The target was an NADPH-dependent FMN reductase-like domain-containing protein from Lactobacillales.

Target sequence: MKLVGIVGSNSNHSYNRMLLQYIQTRYADRFELELLEIKDVPMFNVSQDQSNHPTLLYLNQAIKEADGVVIATPEHLYTIPTALKSTLEWLSYRLRPFLNKPVYVIGASYQDQGTSTAQLHLRQIMQAPGLNAYVLPGNEFLLGLAQEKFDQKGELIDAKSIELLDQGLAKFLRFVQIIKAIEVDEGRLAAILEEVEDPSAGDE

Starting nanobody, numbered sequentially along the chain, as is the target: EVQLVESGGGQVETGGSLRLSCQASGSPISRYSIAWFRQRPGKEREFVATIGQNGSFLTYGSSVKGRFTISRDNAKSTVYLQMNSLKPEDTAVYYCYAMNYEGTSWGQGTQVTVSS

All structures described here, and every gain or loss in binding, were computed rather than measured.

## Variant 1: Y101V/G103R/T104Y

All three replacements fell in the binder's CDR3. Y101 had packed against target N12, R17 and E37, G103 had grazed target K39 and D40, and T104 had packed on D40 and hydrogen-bonded to it through both side chain and backbone.

Y101V/G103R/T104Y was predicted to weaken binding greatly, and the starting design remained the current lead. The variant could not be placed on the target with confidence, so no new contacts could be read. Losing threonine's close fit to D40 may have mattered, but no single replacement could be blamed.

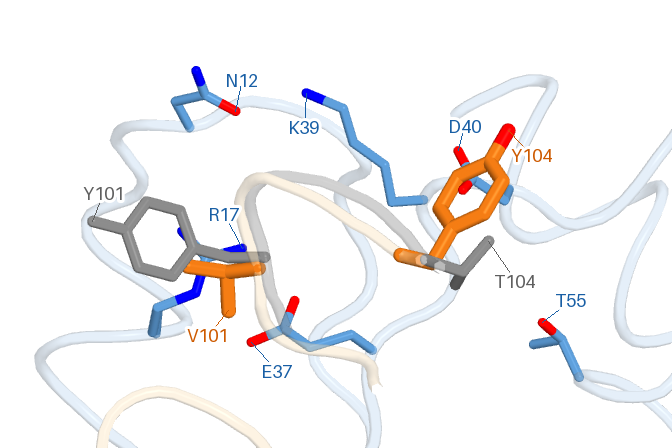
Y101V and T104Y laid onto the earlier design's pose near target N12, R17, E37, K39, D40 and T55, with old side chains in gray, new ones in orange and target residues in blue. Only one of the repeated predictions is pictured each time, with dashes for its possible hydrogen bonds; the text goes by what most predictions agree on, which may be fewer bonds.

## Variant 2: L58K/M99Y/Y101E

Binder L58, in CDR2, had only brushed target K2. In CDR3, M99 had rested on target Y58, and Y101 on target N12, R17 and E37.

Against the target, L58K/M99Y/Y101E made for a far worse predicted binder and was dropped. No reliable pose emerged. A lysine near target K2 could have been repelled, or a tyrosine could have crowded target Y58, but the effects were not separable.

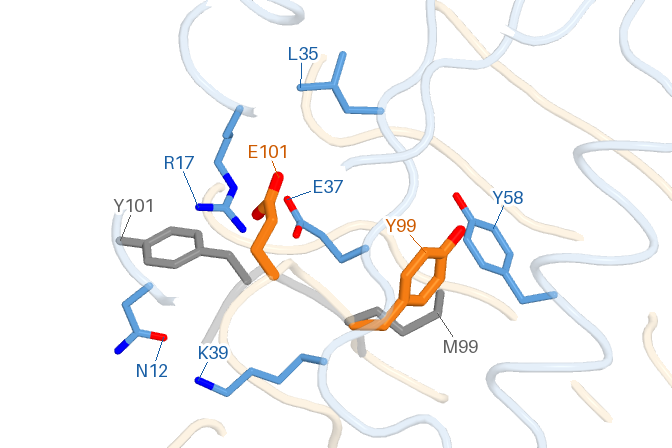
M99Y and Y101E overlaid on the earlier design's pose, with target N12, R17, L35, E37, K39 and Y58.

## Variant 3: S33K

Binder S33, in CDR1, had hydrogen-bonded to E34 on a target strand.

Given S33K, the expected binding was sharply diminished, and serine was kept. The lysine formed a salt bridge with target E34, hydrogen-bonded to the backbone of target L35 and packed on target Y58. However, binder F57 lost its packing on target V4, and binder Y60 lost its backbone hydrogen bond to target Q61. Accommodating the long side chain probably shifted the neighboring interface, at a cost the charge pair did not repay.

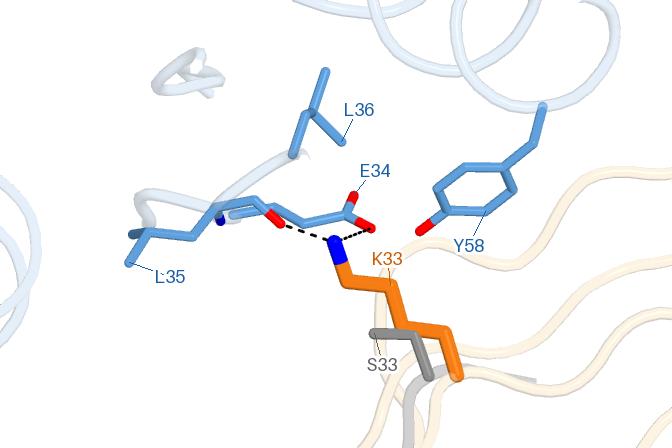
S33K with target E34, L35, L36 and Y58.

## Variant 4: G52K

Binder G52, in CDR2, had made only glancing contact with target E34.

Following G52K, the target was predicted to be bound much worse than by the current lead, which stayed in place. K52 packed on E34 and formed a salt bridge with it. Binder A35 and Y97 gained packing on target Y58, and binder R45 on target L57. In exchange, binder F37 came off target P54, T50 came off target Y58, and F57 came off target V4. This reshuffling suggested that a lysine could reach E34 only by reseating the binder.

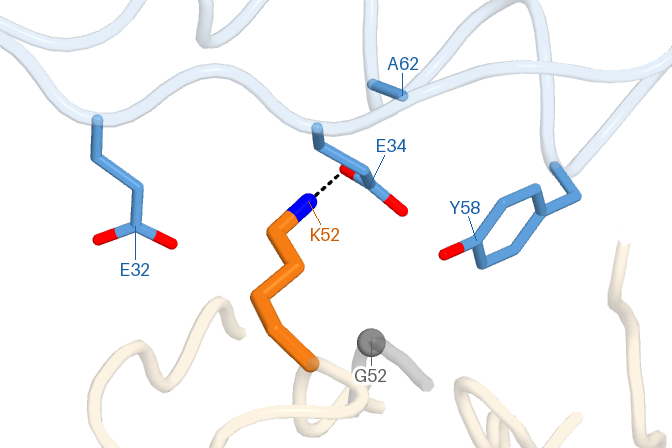
G52K with target E32, E34, Y58 and A62.

## Variant 5: N54G/M99I

Binder N54, in CDR2, had no lasting contact with the target, while M99, in CDR3, had packed on Y58 of a target helix.

When N54G/M99I was assessed, it outperformed the current lead in predicted binding, and both replacements were carried forward. G54 lay lightly against target E34, and I99 kept the packing on Y58. Binder S33 gained packing on Y58 too, binder E44 hydrogen-bonded to target N52, and the backbone of binder Q53 bonded to E34, although the bond from binder Y60 to target Q61 was lost. Glycine may have let CDR2 settle against the strand, and isoleucine may have offered Y58 a firmer surface. Neither was tested alone.

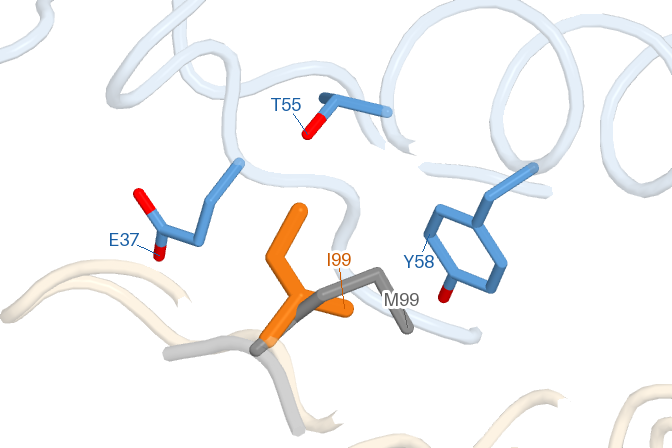
M99I with target E37, T55 and Y58.

## Variant 6: F57H

Binder F57, in CDR2, had packed on target K2, V4, E34 and A62, bridging the strands and the adjacent helix.

The F57H variant was set against the current lead, and its computed binding was inferior, so phenylalanine stayed. Histidine packed on target K2, E32, L33 and E34 but no longer on V4 or A62, and binder S56 lost its hydrogen bond to E32. The smaller, more polar ring seemed a poorer match for the hydrophobic patch at V4 and A62.

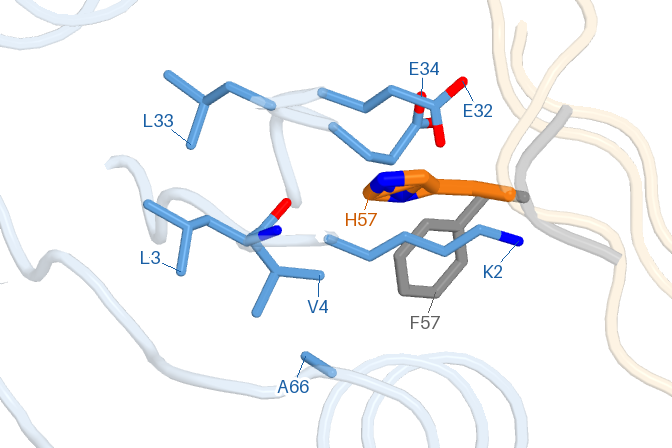
F57H with target K2, L3, V4, E32, L33, E34 and A66.

## Variant 7: T59Q

Binder T59, in CDR2, had packed on Q61 and E65 of the target helix.

T59Q weakened predicted binding and was not kept. Glutamine held E65 but let go of Q61. Also lost were the packing of binder S33 on target Y58, the backbone bond from binder Q53 to target E34, and the packing of binder F57 on target K2. Compact, branched threonine probably seated this loop on the helix better than a long, flexible side chain did.

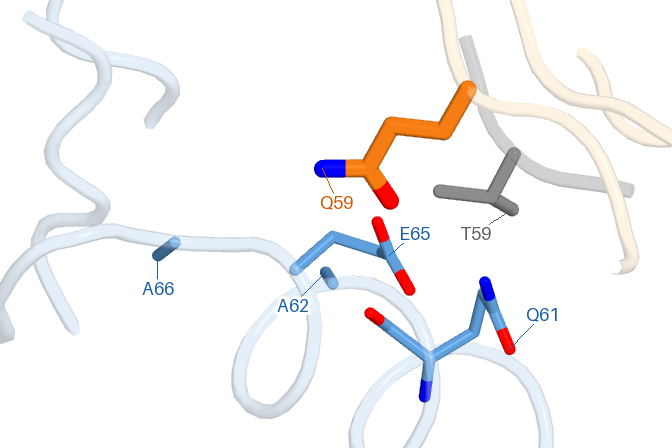
T59Q with target Q61, A62, E65 and A66.

## Variant 8: G54Y/I99V

Binder G54 had sat at the edge of contact with target E34, and I99 had packed on target Y58.

G54Y/I99V made for a much worse binder in the prediction, and the current lead was retained. Y54 reached target Q24 and V99 still lay on Y58, but binder S33 no longer packed there. Tyrosine may have restricted a turn that benefited from glycine, or the shorter valine may have supported Y58 less well. The pair did not distinguish these explanations.

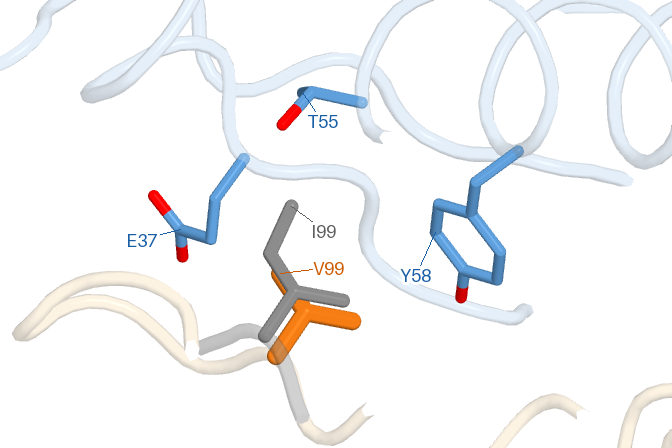
I99V with target E37, T55 and Y58.

## Variant 9: T104K

Binder T104, in CDR3, had packed on D40 in a target loop, with hydrogen bonds from both its side chain and its backbone.

With T104K, binding was expected to be greatly diminished, so threonine remained. Lysine still packed on D40, but the hydrogen bonds disappeared and no salt bridge replaced them. The aspartate appeared to need a short, well-placed hydrogen-bond donor more than an opposite charge.

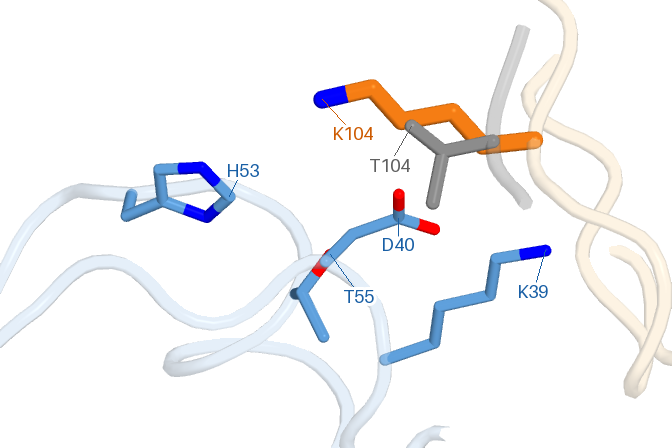
T104K with target K39, D40, H53 and T55.

## Variant 10: N100R

Binder N100, in CDR3, had been in marginal contact with target E37 and K39.

After N100R, the modelled target was bound far worse than by the current lead, and the replacement was discarded. Arginine merely skimmed E37 and formed no salt bridge. The contacts did not explain so large a loss.

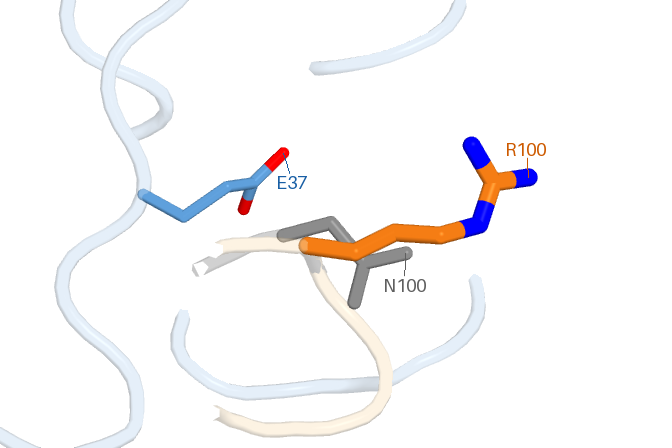
N100R with target E37.

## Variant 11: S33F/Y97L/G103W

Binder S33 had hydrogen-bonded to target E34 and Y58 and packed on the latter. At the base of CDR3, Y97 had packed on target P54 and hydrogen-bonded to target T55, while G103 had grazed target K39 and D40.

On assessment, S33F/Y97L/G103W underperformed the current lead by a wide predicted margin and was set aside. Its position on the target was too uncertain to interpret. The replacements removed hydrogen-bonding hydroxyls and put large rings at two small positions, and any of these changes could have contributed.

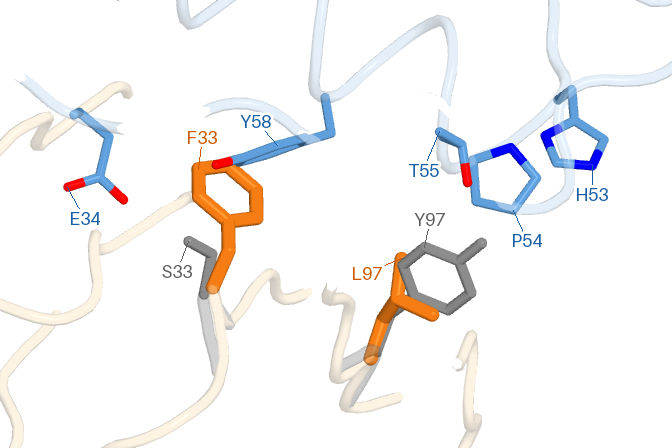
S33F and Y97L superimposed on the earlier design's pose, with target E34, H53, P54, T55 and Y58.

## Variant 12: S33Y/G103L

The same two small binder residues were replaced: S33, which had engaged target E34 and Y58, and G103, which had lain loosely beside target K39 and D40.

Set against the current lead, S33Y/G103L showed markedly inferior computed binding and was not adopted. Y33 packed on Y58 without serine's hydrogen bonds. L103 only brushed K39, and neighboring binder T104 lost its backbone bond to D40. Bulk at 33 may again have been hard to fit, and leucine may have distorted CDR3, though their shares were unknown.

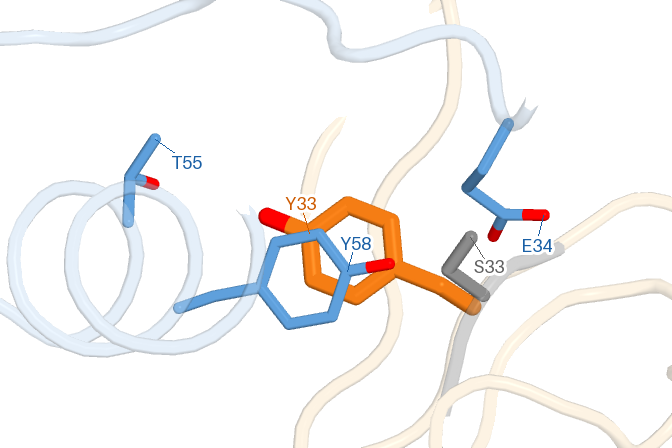
S33Y with target E34, T55 and Y58.

## Variant 13: S56R/F57S

In CDR2, binder S56 had hydrogen-bonded to target E32, and F57 had packed on target K2, V4, E34 and A62.

S56R/F57S was computed to weaken binding severely, leaving the current lead unchanged. R56 made only faint contact with target A28 and E32. S57 packed on and hydrogen-bonded to E34, and the backbone of binder L58 bonded to K2. Binder S33, however, lost its packing on target Y58, and binder Q53 its backbone bond to E34. As with histidine, uncovering V4 and A62 was a likely cost, possibly compounded by losing the bond to E32.

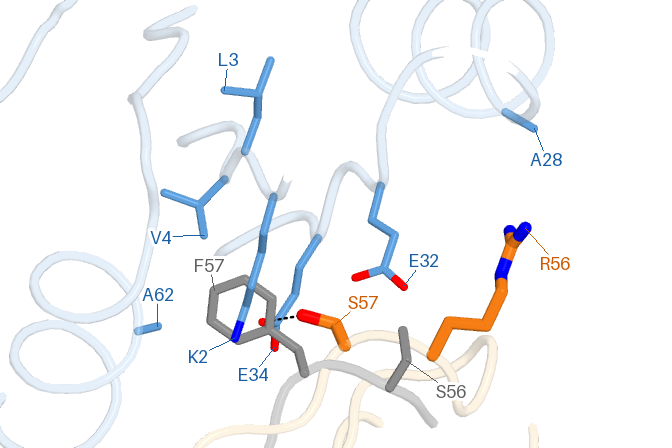
F57S and S56R with target K2, L3, V4, A28, E32, E34 and A62.

## Variant 14: S56T/I99E/E102D

Binder S56 had hydrogen-bonded to target E32. In CDR3, I99 had packed on target Y58, and E102 had just reached target N12 and K39.

Against the target, S56T/I99E/E102D gave a far worse predicted binder, and the combination was dropped. No dependable pose was obtained. Glutamate at 99 was a plausible cause, since it put a charge against the ring of Y58 and near acidic target E37, but this variant could not establish that.

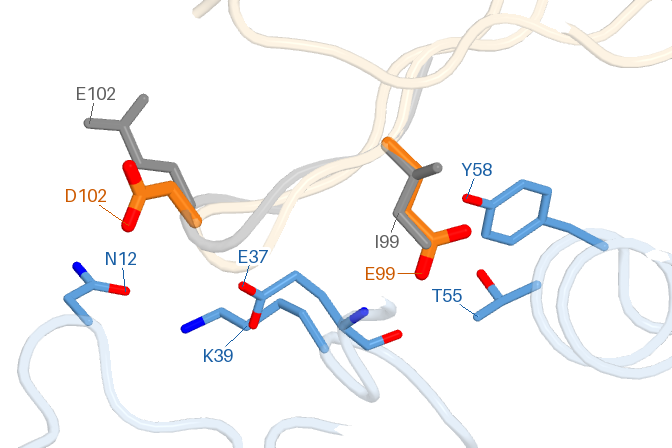
I99E and E102D laid onto the earlier design's pose, with target N12, E37, K39, T55 and Y58.

## Variant 15: S56T

Binder S56, the hydrogen-bond partner of target E32, was now replaced on its own.

Given S56T, the expected binding was improved, and this variant became the current lead. Threonine kept the bond to E32, so the contacts alone did not account for the gain. Its branched side chain may have steadied the hydroxyl or the local backbone. The result also pointed to I99E, E102D or both as the source of the loss in variant 14.

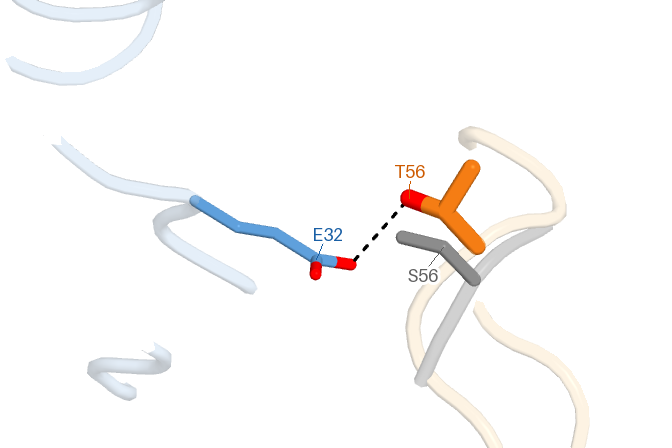
S56T with target E32.

## Variant 16: S33P

Binder S33 had hydrogen-bonded to target E34 and Y58 while packing on the Y58 ring.

Following S33P, the target was predicted to be bound worse than by the current lead, which therefore kept serine. Proline still packed on Y58, and binder I99 gained packing on target T55, but serine's hydrogen bonds were gone. Proline was apparently compact enough to fit, though here nothing made up for the missing hydroxyl.

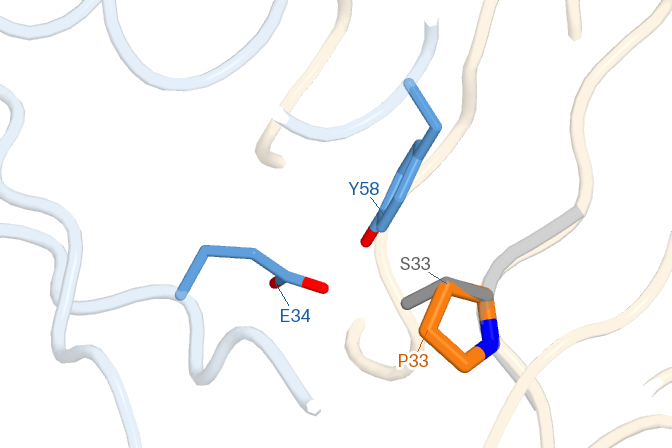
S33P with target E34 and Y58.

## Variant 17: S33P/T50M/Y101E

Binder S33 had hydrogen-bonded to target E34 and Y58. T50, in CDR2, had packed on Y58, and Y101, in CDR3, on target N12, R17 and E37.

When assessed, S33P/T50M/Y101E outperformed the current lead in predicted binding, and all three replacements were kept. P33 packed on Y58, and M50 extended across E34, Y58 and target A62. E101 packed on R17 and made a backbone hydrogen bond to target K39, although it sat close to the like charge of E37. Binder F47 and Y97 gained packing on Y58, and binder Q53 hydrogen-bonded to target Q24.

Because S33P alone had lowered predicted binding, the gain evidently depended on T50M, Y101E or both. Methionine may have completed a nonpolar enclosure of Y58 that made serine's hydrogen bonds dispensable. Y101E had also been part of variant 2, so that earlier loss may have come from the accompanying replacements.

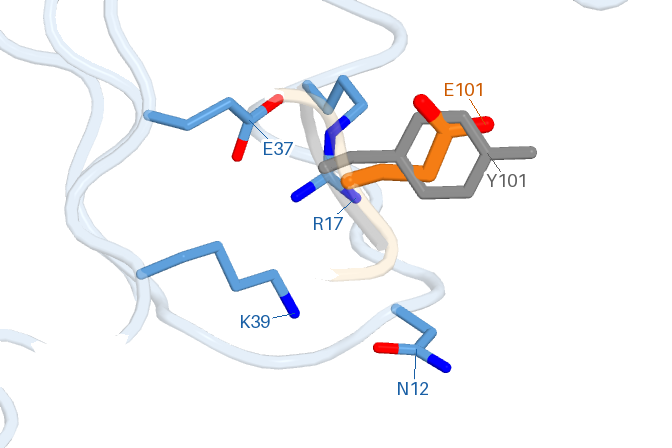
Y101E with target N12, R17, E37 and K39.

## The final design and the target's preferences

Variant 17 was the best design overall. It carried S33P/T50M/N54G/S56T/M99I/Y101E, had a confidently modelled interface, and was predicted to bind far better than the starting nanobody.

Final sequence: EVQLVESGGGQVETGGSLRLSCQASGSPISRYPIAWFRQRPGKEREFVAMIGQGGTFLTYGSSVKGRFTISRDNAKSTVYLQMNSLKPEDTAVYYCYAINEEGTSWGQGTQVTVSS

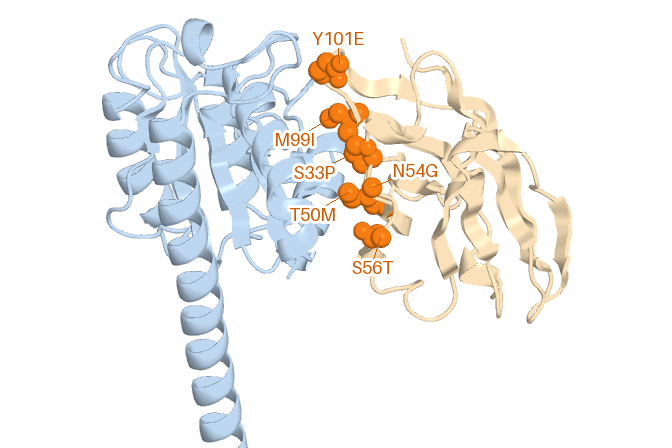
The whole final complex, with the target in pale blue, the binder in pale orange and side chains that differ from the start as orange spheres.

The predictions favored nonpolar and aromatic packing around target Y58, supplied by binder P33, F47, M50, Y97 and I99. Proline was favorable only as part of the final combination. Nearby, binder F37, Y97 and W106 covered target P54, and Y97 hydrogen-bonded to target T55. At binder position 57, phenylalanine was preferred to smaller polar residues for covering target V4 and A62.

Around this core, the predictions favored short hydroxyl side chains for the target's acids: binder T56 for E32, T59 for E65 and T104 for D40. The best design also had glycine at binder positions 52, 54 and 103, and tolerated glutamate at 101, beside target R17 and K39.

The predictions argued against bulk at binder positions 33 and 52 and, less conclusively, against bulk at 54 and 103 or a charge at 99. Most consistently, they disfavored adding long basic side chains to this acidic surface. Every variant that introduced lysine or arginine had much weaker predicted binding, even when a salt bridge formed.